The target was a DUF2384 domain-containing protein from the Alteromonas/Salinimonas group.

Its sequence: MILANNPPAVVMKAFTWAYEELGLTSTEAAQILGISERGLRETALVGFEVASVESELQISFIKMYHLLYAMSDGDNDALLDWFNHYNPHLDVVPKQACTNLPGICYVSDYLQSLQSEPATPVPSMVTNSPLEQNEPEMVAR

The starting minibinder: SPQEAMTKYLQDLMKTFAEWAERPIKKSDSKKLKAKNKRLLKDVRKFQSELDAWEKEHNKLKALQ

Predicted starting complex, target first:
């Protein structure tokens, strides 16, 4: 690393900002990245290598937060309520799904579909579940 | 390059954040929402400034090499 404040360090700051806005602890954030809380603190000023798994997780999480912020129109109470409670459309608690990359992407894809949709969302009858791939489990309605 | 791609992606994402935070306040919006959007915008502009500064320096070094 040649330059201070290079993109990995900014990604780290933005990731910290995003998870704090969503009410996560540093312990929970470290679990998302698959590292220890001490490891998270030790990388706080440097970040992770550009193509690393940690960097991809961080960027995906920041994107998820943006989509949630946009969906809630910035209403922090509604945003946190949505993130922390079971969602029947996703069949998960969004916060619990966002503990790995497939889960973050699953939540992000749902949120993004709400923004691209007309007033009535199209039900997703066949989609990749972050918990179980290759099975259409959303057939109940 | 990977660094350039990451920087552009994050710049675009931060721009979108700023656009949402700058949207006109609706009469139904709470005081808490207005304060949140203002604080968020401050944080986002800080990230934008850092990314812009890195990009400017990176481009200068790239042109010399």
């Amino acid at each position: 690393m040649i330059l201070a404040n290079n993109p990995p360090a900014v990604v780290m700051k933005a990731f910290t900002w995003a998870y704090e806005e969503l009410g996560l602890t540093s312990t929970e954030a470290a679990q998302i990245l698959g590292i220890s809380e001490r490891g998270l603190r030790e990388t706080a000023l440097v970040g992770f290598e550009v193509a690393s798994v940690e960097s991809e997780l961080q960027i995906s999480f920041i994107k998820m937060y943006h989509l949630l912020y946009a969906m809630s129109d910035g209403d922090n109470d509604a945003l946190l309520d949505w993130f922390n409670h079971y969602n029947p459309h996703l069949d998960v608690v969004p916060k619990q799904a966002c503990t790995n990359l497939p889960g973050i992407c699953y939540v992000s894809d749902y949120l993004q579909s709400l923004q691209s949709e007309p007033a009535t969302p199209v039900p997703s009858m066949v989609t990749n579940s972050p918990l179980e791939q290759n099975e259409p489990e959303m057939v109940a309605r | 390059s990977p660094q350039e791609a990451m920087t552009k992606y994050l710049q675009d994402l931060m721009k979108t954040f700023a656009e949402w935070a700058e949207r006109p306040i609706k009469k139904s919006d709470s005081k808490k929402l207005k304060a949140k959007n203002k604080r968020l915008l401050k944080d986002v502009r800080k990230f934008q400034s850092e990314l812009d500064a890195w990009e400017k320096e990176h481009n200068k070094l790239k042109a010399l090499q």

Every structure and binding outcome here was predicted by a model, and none was measured.

The first variant put glutamine in place of the binder's Ala21, and the prediction led us to expect far weaker binding than for the starting design. Ala21, in the first helix, had only grazed the target's Tyr69. With glutamine there, the model could not place the binder reliably. Perhaps the longer side chain lacked room, and alanine stayed.

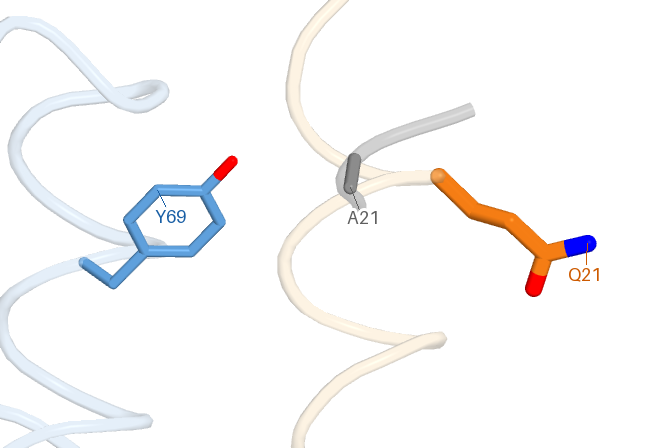
Glutamine in place of Ala21 near target Tyr69, with the old side chain gray, the new one orange and the target blue. Throughout, dashed lines are the polar contacts of just the one model drawn; the text counts only contacts that most of the models share.

The variant with arginine in place of Lys32 showed sharply reduced predicted binding. This lysine, in the binder's second helix, had been just within reach of the target's Asp77. Arginine kept the positive charge, yet no dependable complex emerged, a result that so faint a contact did not explain.

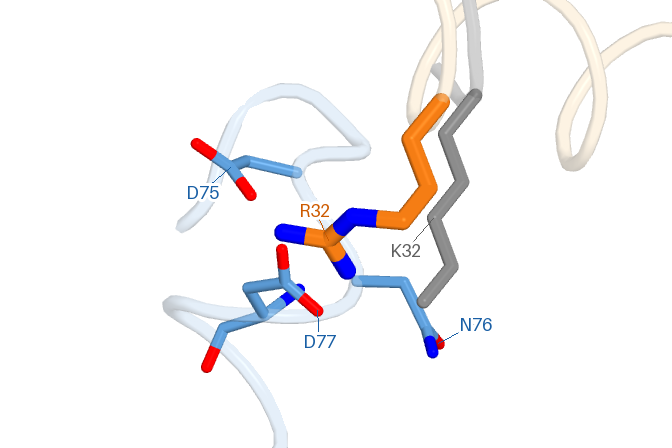
Arginine in place of Lys32, with target Asp75, Asn76 and Asp77.

Next came leucine in place of Arg23 and tryptophan in place of Glu50, which the model said greatly weakened the interface. Arg23, in the binder's loop, had formed a salt bridge with the target's Asp73, and Glu50, in its second helix, another with the target's Lys13. The variant's position was uncertain, but uncharged side chains could restore neither pairing, which plausibly accounted for the loss.

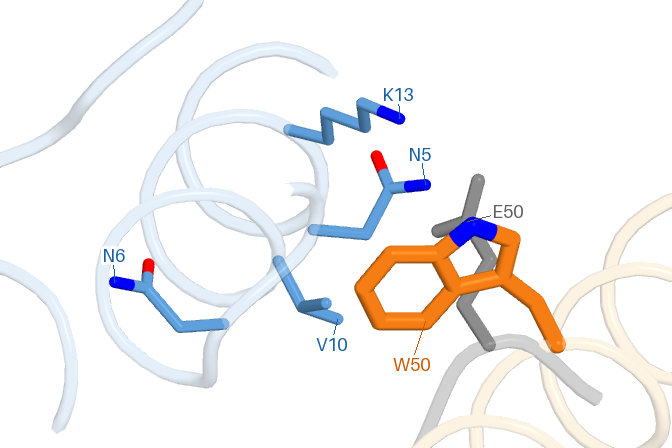
Tryptophan in place of Glu50, with target Asn5, Asn6, Val10 and Lys13.

Scoring proline in place of Leu13 with asparagine in place of Phe17 suggested much poorer binding in the model. From the binder's first helix, Leu13 had rested against target Ile62, Lys63 and His66, and Phe17 against the aromatic target residues Trp17, Tyr65, His66 and Tyr69. Proline tends to break helices, and asparagine is small and polar, so either could explain why no clear arrangement remained.

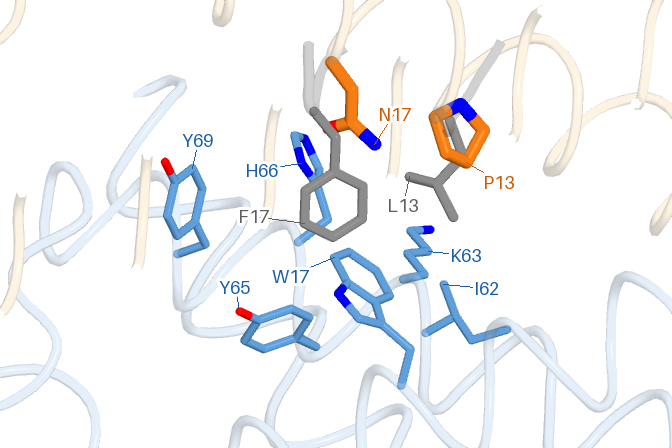
Proline in place of Leu13 and asparagine in place of Phe17, with target Trp17, Ile62, His66 and Tyr69.

By the model's reckoning, the variant with isoleucine in place of Gln3 was a stronger binder than the starting design. Near the beginning of the first helix, glutamine had merely brushed the target's Pro7 and Val50, whereas isoleucine packed against both. A branched hydrocarbon presumably suited that nonpolar patch better than an amide did. This became the best design so far, and Ile3 was carried forward.

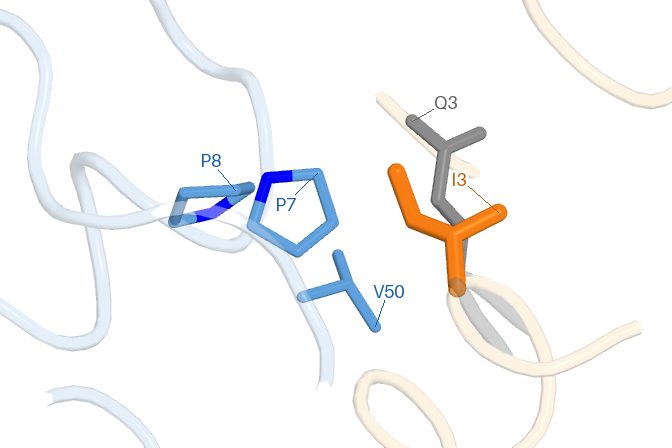
Isoleucine in place of Gln3, with target Pro7, Pro8 and Val50.

Tryptophan in place of Tyr9, together with leucine in place of Phe17, was predicted to strongly disfavor complex formation. The binder's Tyr9 had leaned from the first helix onto the target's Ile59, while Phe17 occupied the aromatic cluster. Both replacements were hydrophobic, yet the model found no convincing fit, suggesting that shape mattered at one or both sites.

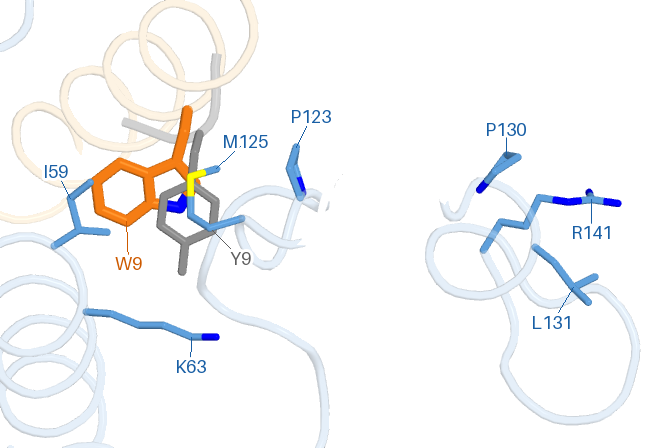
Tryptophan in place of Tyr9, with target Ile59, Lys63 and Pro123.

With lysine in place of Trp20 and tyrosine in place of Asn37, we would expect far weaker binding than for the best design so far. Trp20, late in the binder's first helix, had covered target Tyr69 and Ala70, and Asn37, in the second, had hydrogen-bonded to that same tyrosine. The new contacts could not be established. Changing both neighbors of Tyr69 may have been too disruptive, though neither substitution could be singled out.

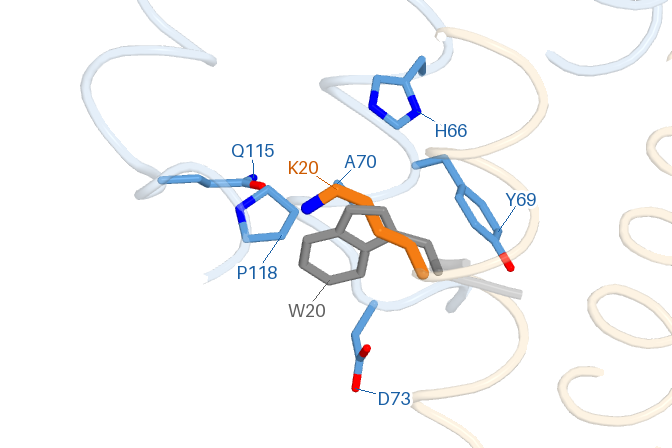
Lysine in place of Trp20, with target His66, Tyr69, Ala70 and Asp73.

The variant with valine in place of Phe17 and glutamine in place of Trp54 showed greatly reduced computed binding. Trp54, far along the binder's second helix, had lain against target Asn5, Asn6 and Pro7. Removing large rings from both helices probably cost too much packing, and the binder had no settled position.

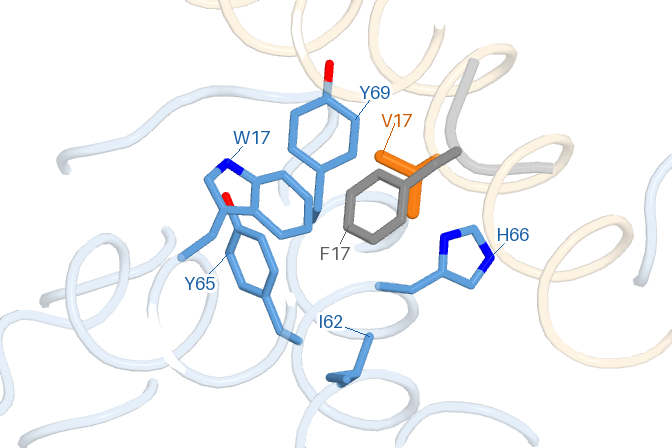
Valine in place of Phe17, with target Trp17, Tyr65, His66 and Tyr69.

Tryptophan in place of both Tyr9 and Phe17, the model said, severely weakened the interface. The original binder residues had met target Ile59 and the aromatic cluster, respectively, and their replacements gave no trustworthy structure. Staying aromatic was apparently not enough, perhaps because a larger ring crowded one of the sites.

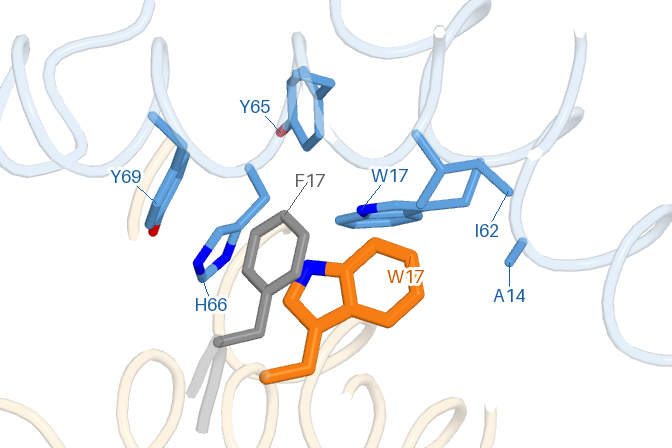
Tryptophan in place of Phe17, with target Ala14, Trp17, Tyr65 and Tyr69.

For arginine in place of both Tyr9 and Glu50, the computed result suggested far poorer binding. The complex was too uncertain to inspect, but the chemistry offered possible reasons. Binder position 9 now brought a charge to the target's nonpolar Ile59, and position 50 offered a like charge to its former salt-bridge partner, target Lys13.

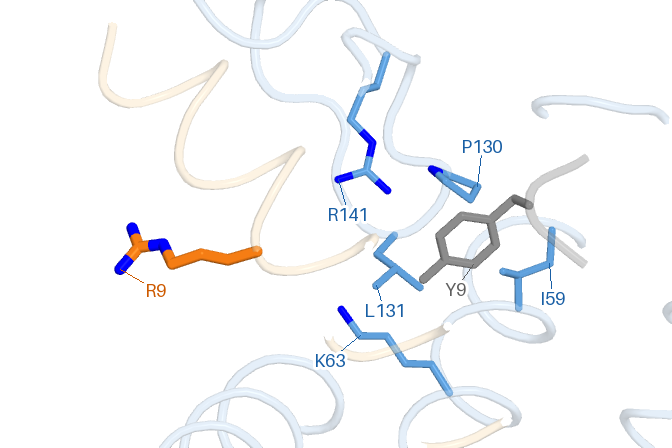
Arginine in place of Tyr9, with target Ile59 and Lys63.

Lysine in place of Arg23 with glutamate in place of Ala53 made, by the model's reckoning, a much weaker binder than the best design so far. The binder's Arg23 had paired with target Asp73, while Ala53, in its second helix, had no consistent partner. No reliable placement followed. Lysine may have been unable to reproduce arginine's hydrogen bonding, but the added glutamate could also have been responsible.

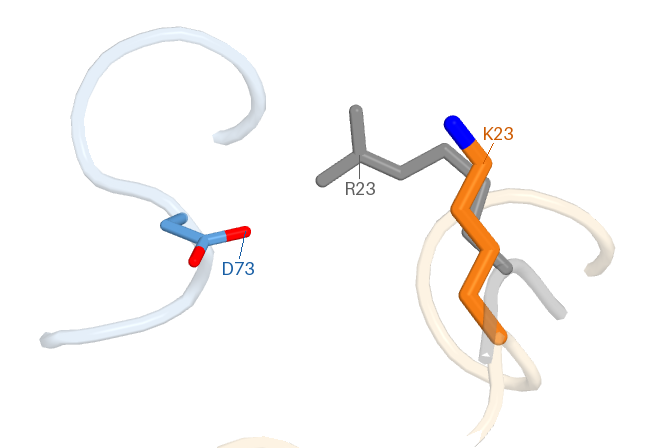
Lysine in place of Arg23, with target Asp73.

Tyrosine in place of Phe17 and leucine in place of Phe47 likely disfavored complex formation, by a wide predicted margin. From the binder's second helix, Phe47 had spread across target Val10, Lys13, Ala14 and Trp17. Leucine offered less surface there, and tyrosine brought a hydroxyl to the aromatic cluster. Without a credible structure, either remained a possible cause.

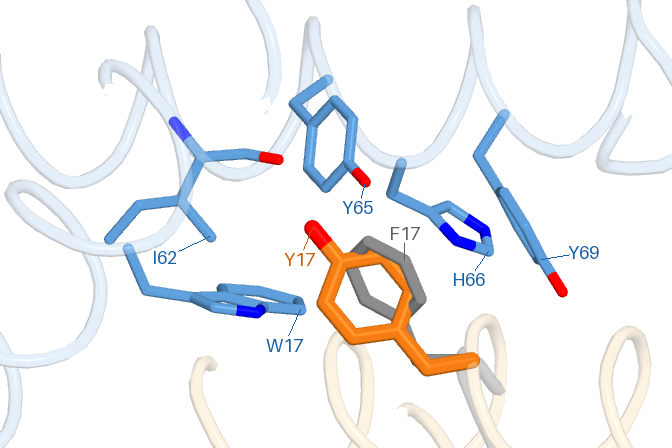
Tyrosine in place of Phe17, with target Trp17, Ile62, Tyr65 and His66.

With only aspartate in place of Trp20, the variant was expected to bind far more weakly than the best design so far. A short, charged side chain replaced the broad ring that had covered target Tyr69 and Ala70, and the model could no longer seat the binder with confidence. In this particular sequence, the interface seemed to depend on that packing.

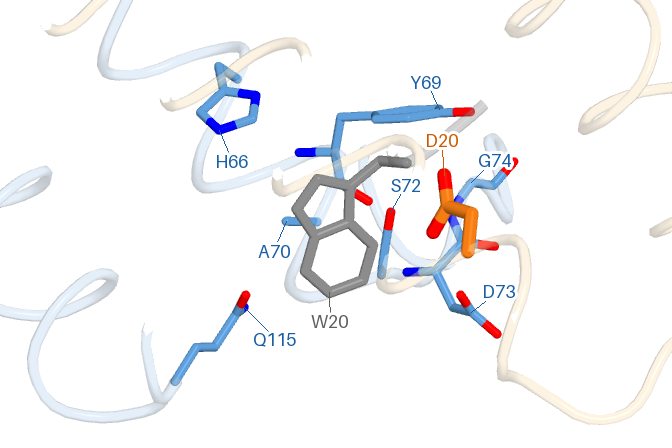
Aspartate in place of Trp20, with target His66, Tyr69, Ala70 and Asp73.

The variant with tyrosine in place of Ile3 and serine in place of Leu33 showed much reduced predicted binding. The binder's Ile3 had fitted against target Pro7 and Val50, and Leu33, early in its second helix, against target Gly74. The new arrangement was unresolved. Tyrosine may have been too bulky, or serine too small and polar to cover the target's loop.

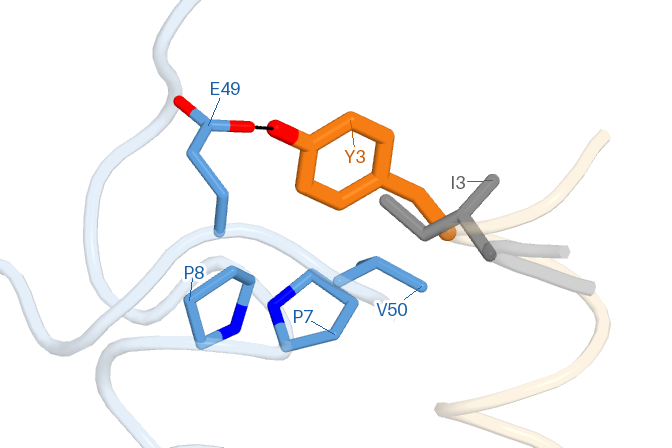
Tyrosine in place of Ile3, with target Pro7, Pro8, Glu49 and Val50.

Then came tryptophan in place of Ile3 with leucine in place of Phe47, which the model said weakened the interface considerably. This enlarged the side chain facing target Pro7 and Val50 and shrank the one facing target Ala14 and Trp17, leaving no well-defined complex. Leucine at binder position 47 had now appeared in two poor variants, which cast suspicion on it, although neither isolated it.

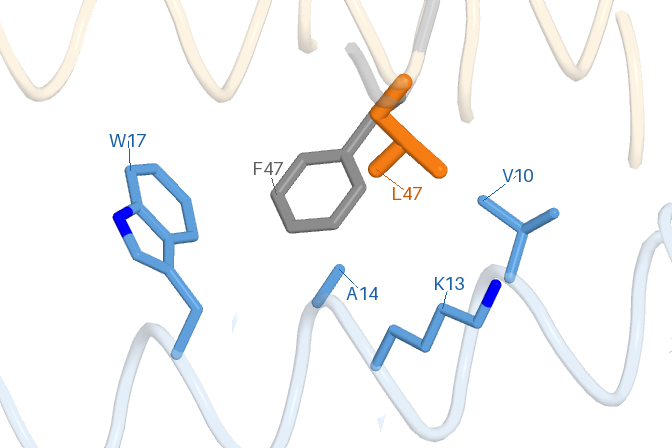
Leucine in place of Phe47, with target Val10, Lys13, Ala14 and Trp17.

Scoring glutamate in place of Leu10 with glycine in place of Phe17 suggested far poorer modelled binding. Leu10, in the binder's first helix, had nestled against target Val10 and Val11. A charge beside those valines, or the gap left in the aromatic cluster, could explain why the model settled on no arrangement.

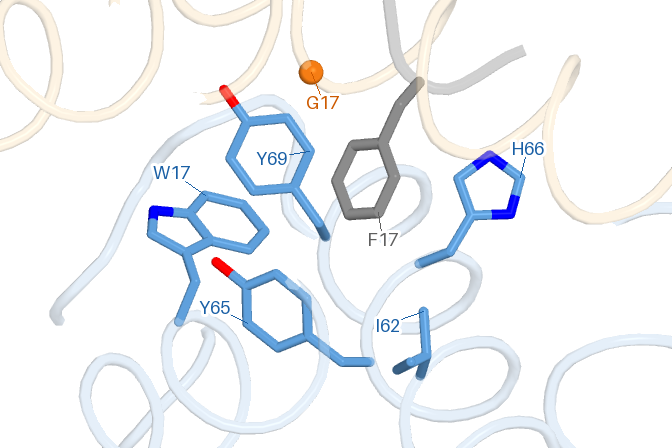
Glycine in place of Phe17, with target Trp17, Tyr65, His66 and Tyr69.

By the model's reckoning, aspartate in place of Pro2 with phenylalanine in place of Leu40 made a far weaker binder than the best design so far. At the start of the binder's first helix, aspartate packed against target Val50, which proline had only skimmed. In the second helix, phenylalanine kept leucine's contacts with target Trp17 and Tyr69 and also reached Tyr65. Meanwhile, the binder's Phe17 traded target Tyr65 for Ile62, and its Leu13 lost hold of target Ile62 and Lys63. The added ring may have displaced its neighbors, though its effect was not isolated, and neither substitution was kept.

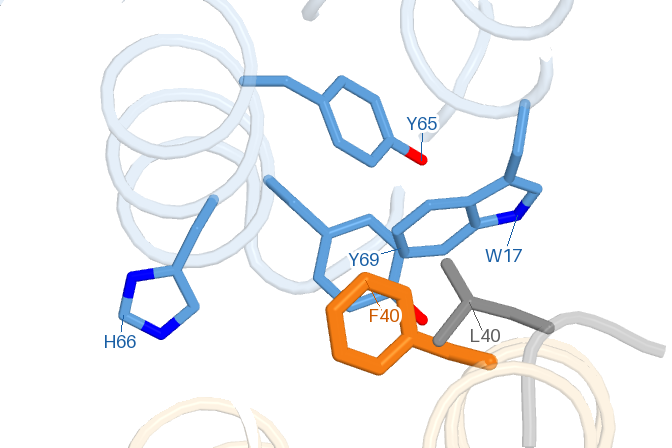
Phenylalanine in place of Leu40, with target Trp17, Tyr65, His66 and Tyr69.

Lysine in place of Thr16, together with isoleucine in place of Leu33, was predicted to strongly favor complex formation. In the binder's first helix, lysine lay against target His66, as threonine had. Isoleucine kept leucine's contact with target Gly74 and added Asp75. A closer fit to that loop, or extra positive charge near an acidic region, may have helped, but the two could not be separated. Both substitutions were carried forward in the new best design so far.

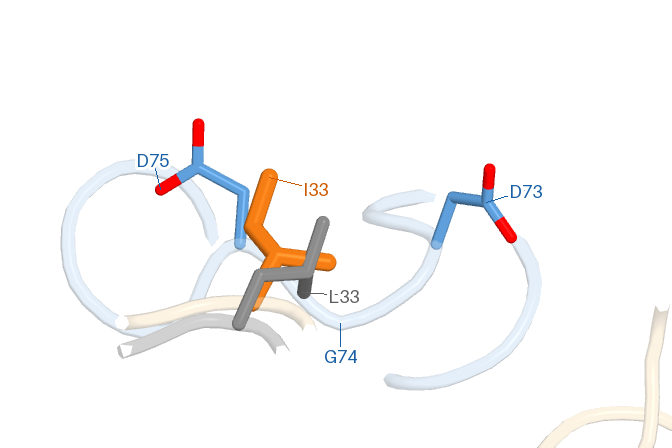
Isoleucine in place of Leu33, with target Asp73, Gly74 and Asp75.

With valine in place of Thr7 and aspartate in place of Trp20, the variant was expected to bind more tightly than the best design so far. In the binder's first helix, valine packed against target Pro7, which threonine had scarcely reached. Aspartate gave up tryptophan's contact with target Ala70, stayed against Tyr69 and hydrogen-bonded to His66. Elsewhere, the binder's Arg39 lost a salt bridge with target Glu21, and its Phe47 left target Val10. The same aspartate had fared very badly on its own, so its effect apparently depended on context, perhaps on Val7 or the recently acquired Lys16 and Ile33. Both substitutions were kept.

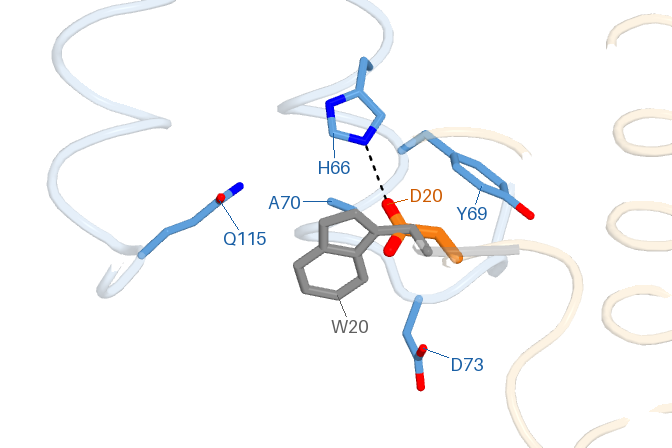
Aspartate in place of Trp20, with target His66, Tyr69, Ala70 and Asp73.

That variant was the best overall, carrying Ile3, Val7, Lys16, Asp20 and Ile33. It had a confidently modelled interface and far better predicted binding than the starting design.

Its sequence: SPIEAMVKYLQDLMKKFAEDAERPIKKSDSKKIKAKNKRLLKDVRKFQSELDAWEKEHNKLKALQ

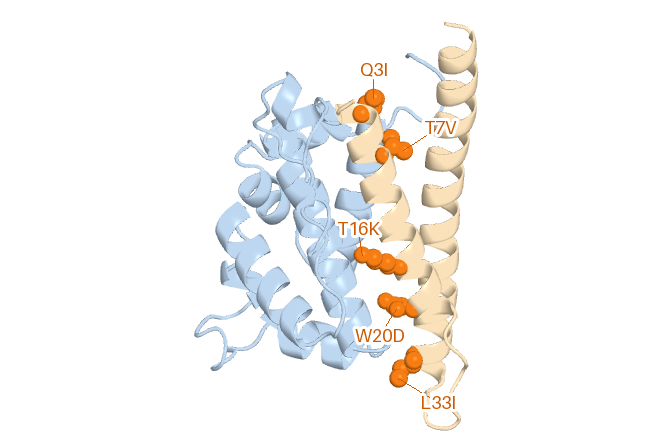
The whole final complex, with the target pale blue, the binder pale orange and the side chains that differ from the start as orange spheres.

For this target, the predictions favored a closely fitted hydrophobic face across two helices. At its center, binder Phe17, Leu40 and Phe47 gathered around target Trp17, with Met6, Tyr9, Leu10 and Leu13 extending the binder's packing. Toward target Pro7, they favored branched, nonpolar side chains, clearly isoleucine at binder position 3 and possibly valine at 7. Around the edge, the best design paired binder Arg23 and Lys26 with target Asp73, Lys32 with target Asp77, Lys36 with target Glu21, and Glu50 with target Lys13. Binder Lys16 and Ile33 were favored as a pair, and Asp20 only alongside them and Val7.

The predictions argued against glutamine at binder position 21 and arginine at 32. Every variant that replaced the binder's Phe17 or Phe47, put a ring at position 3 or 40, or altered Arg23 or Glu50 also fared badly, so those changes looked best avoided, although each had come with a second substitution.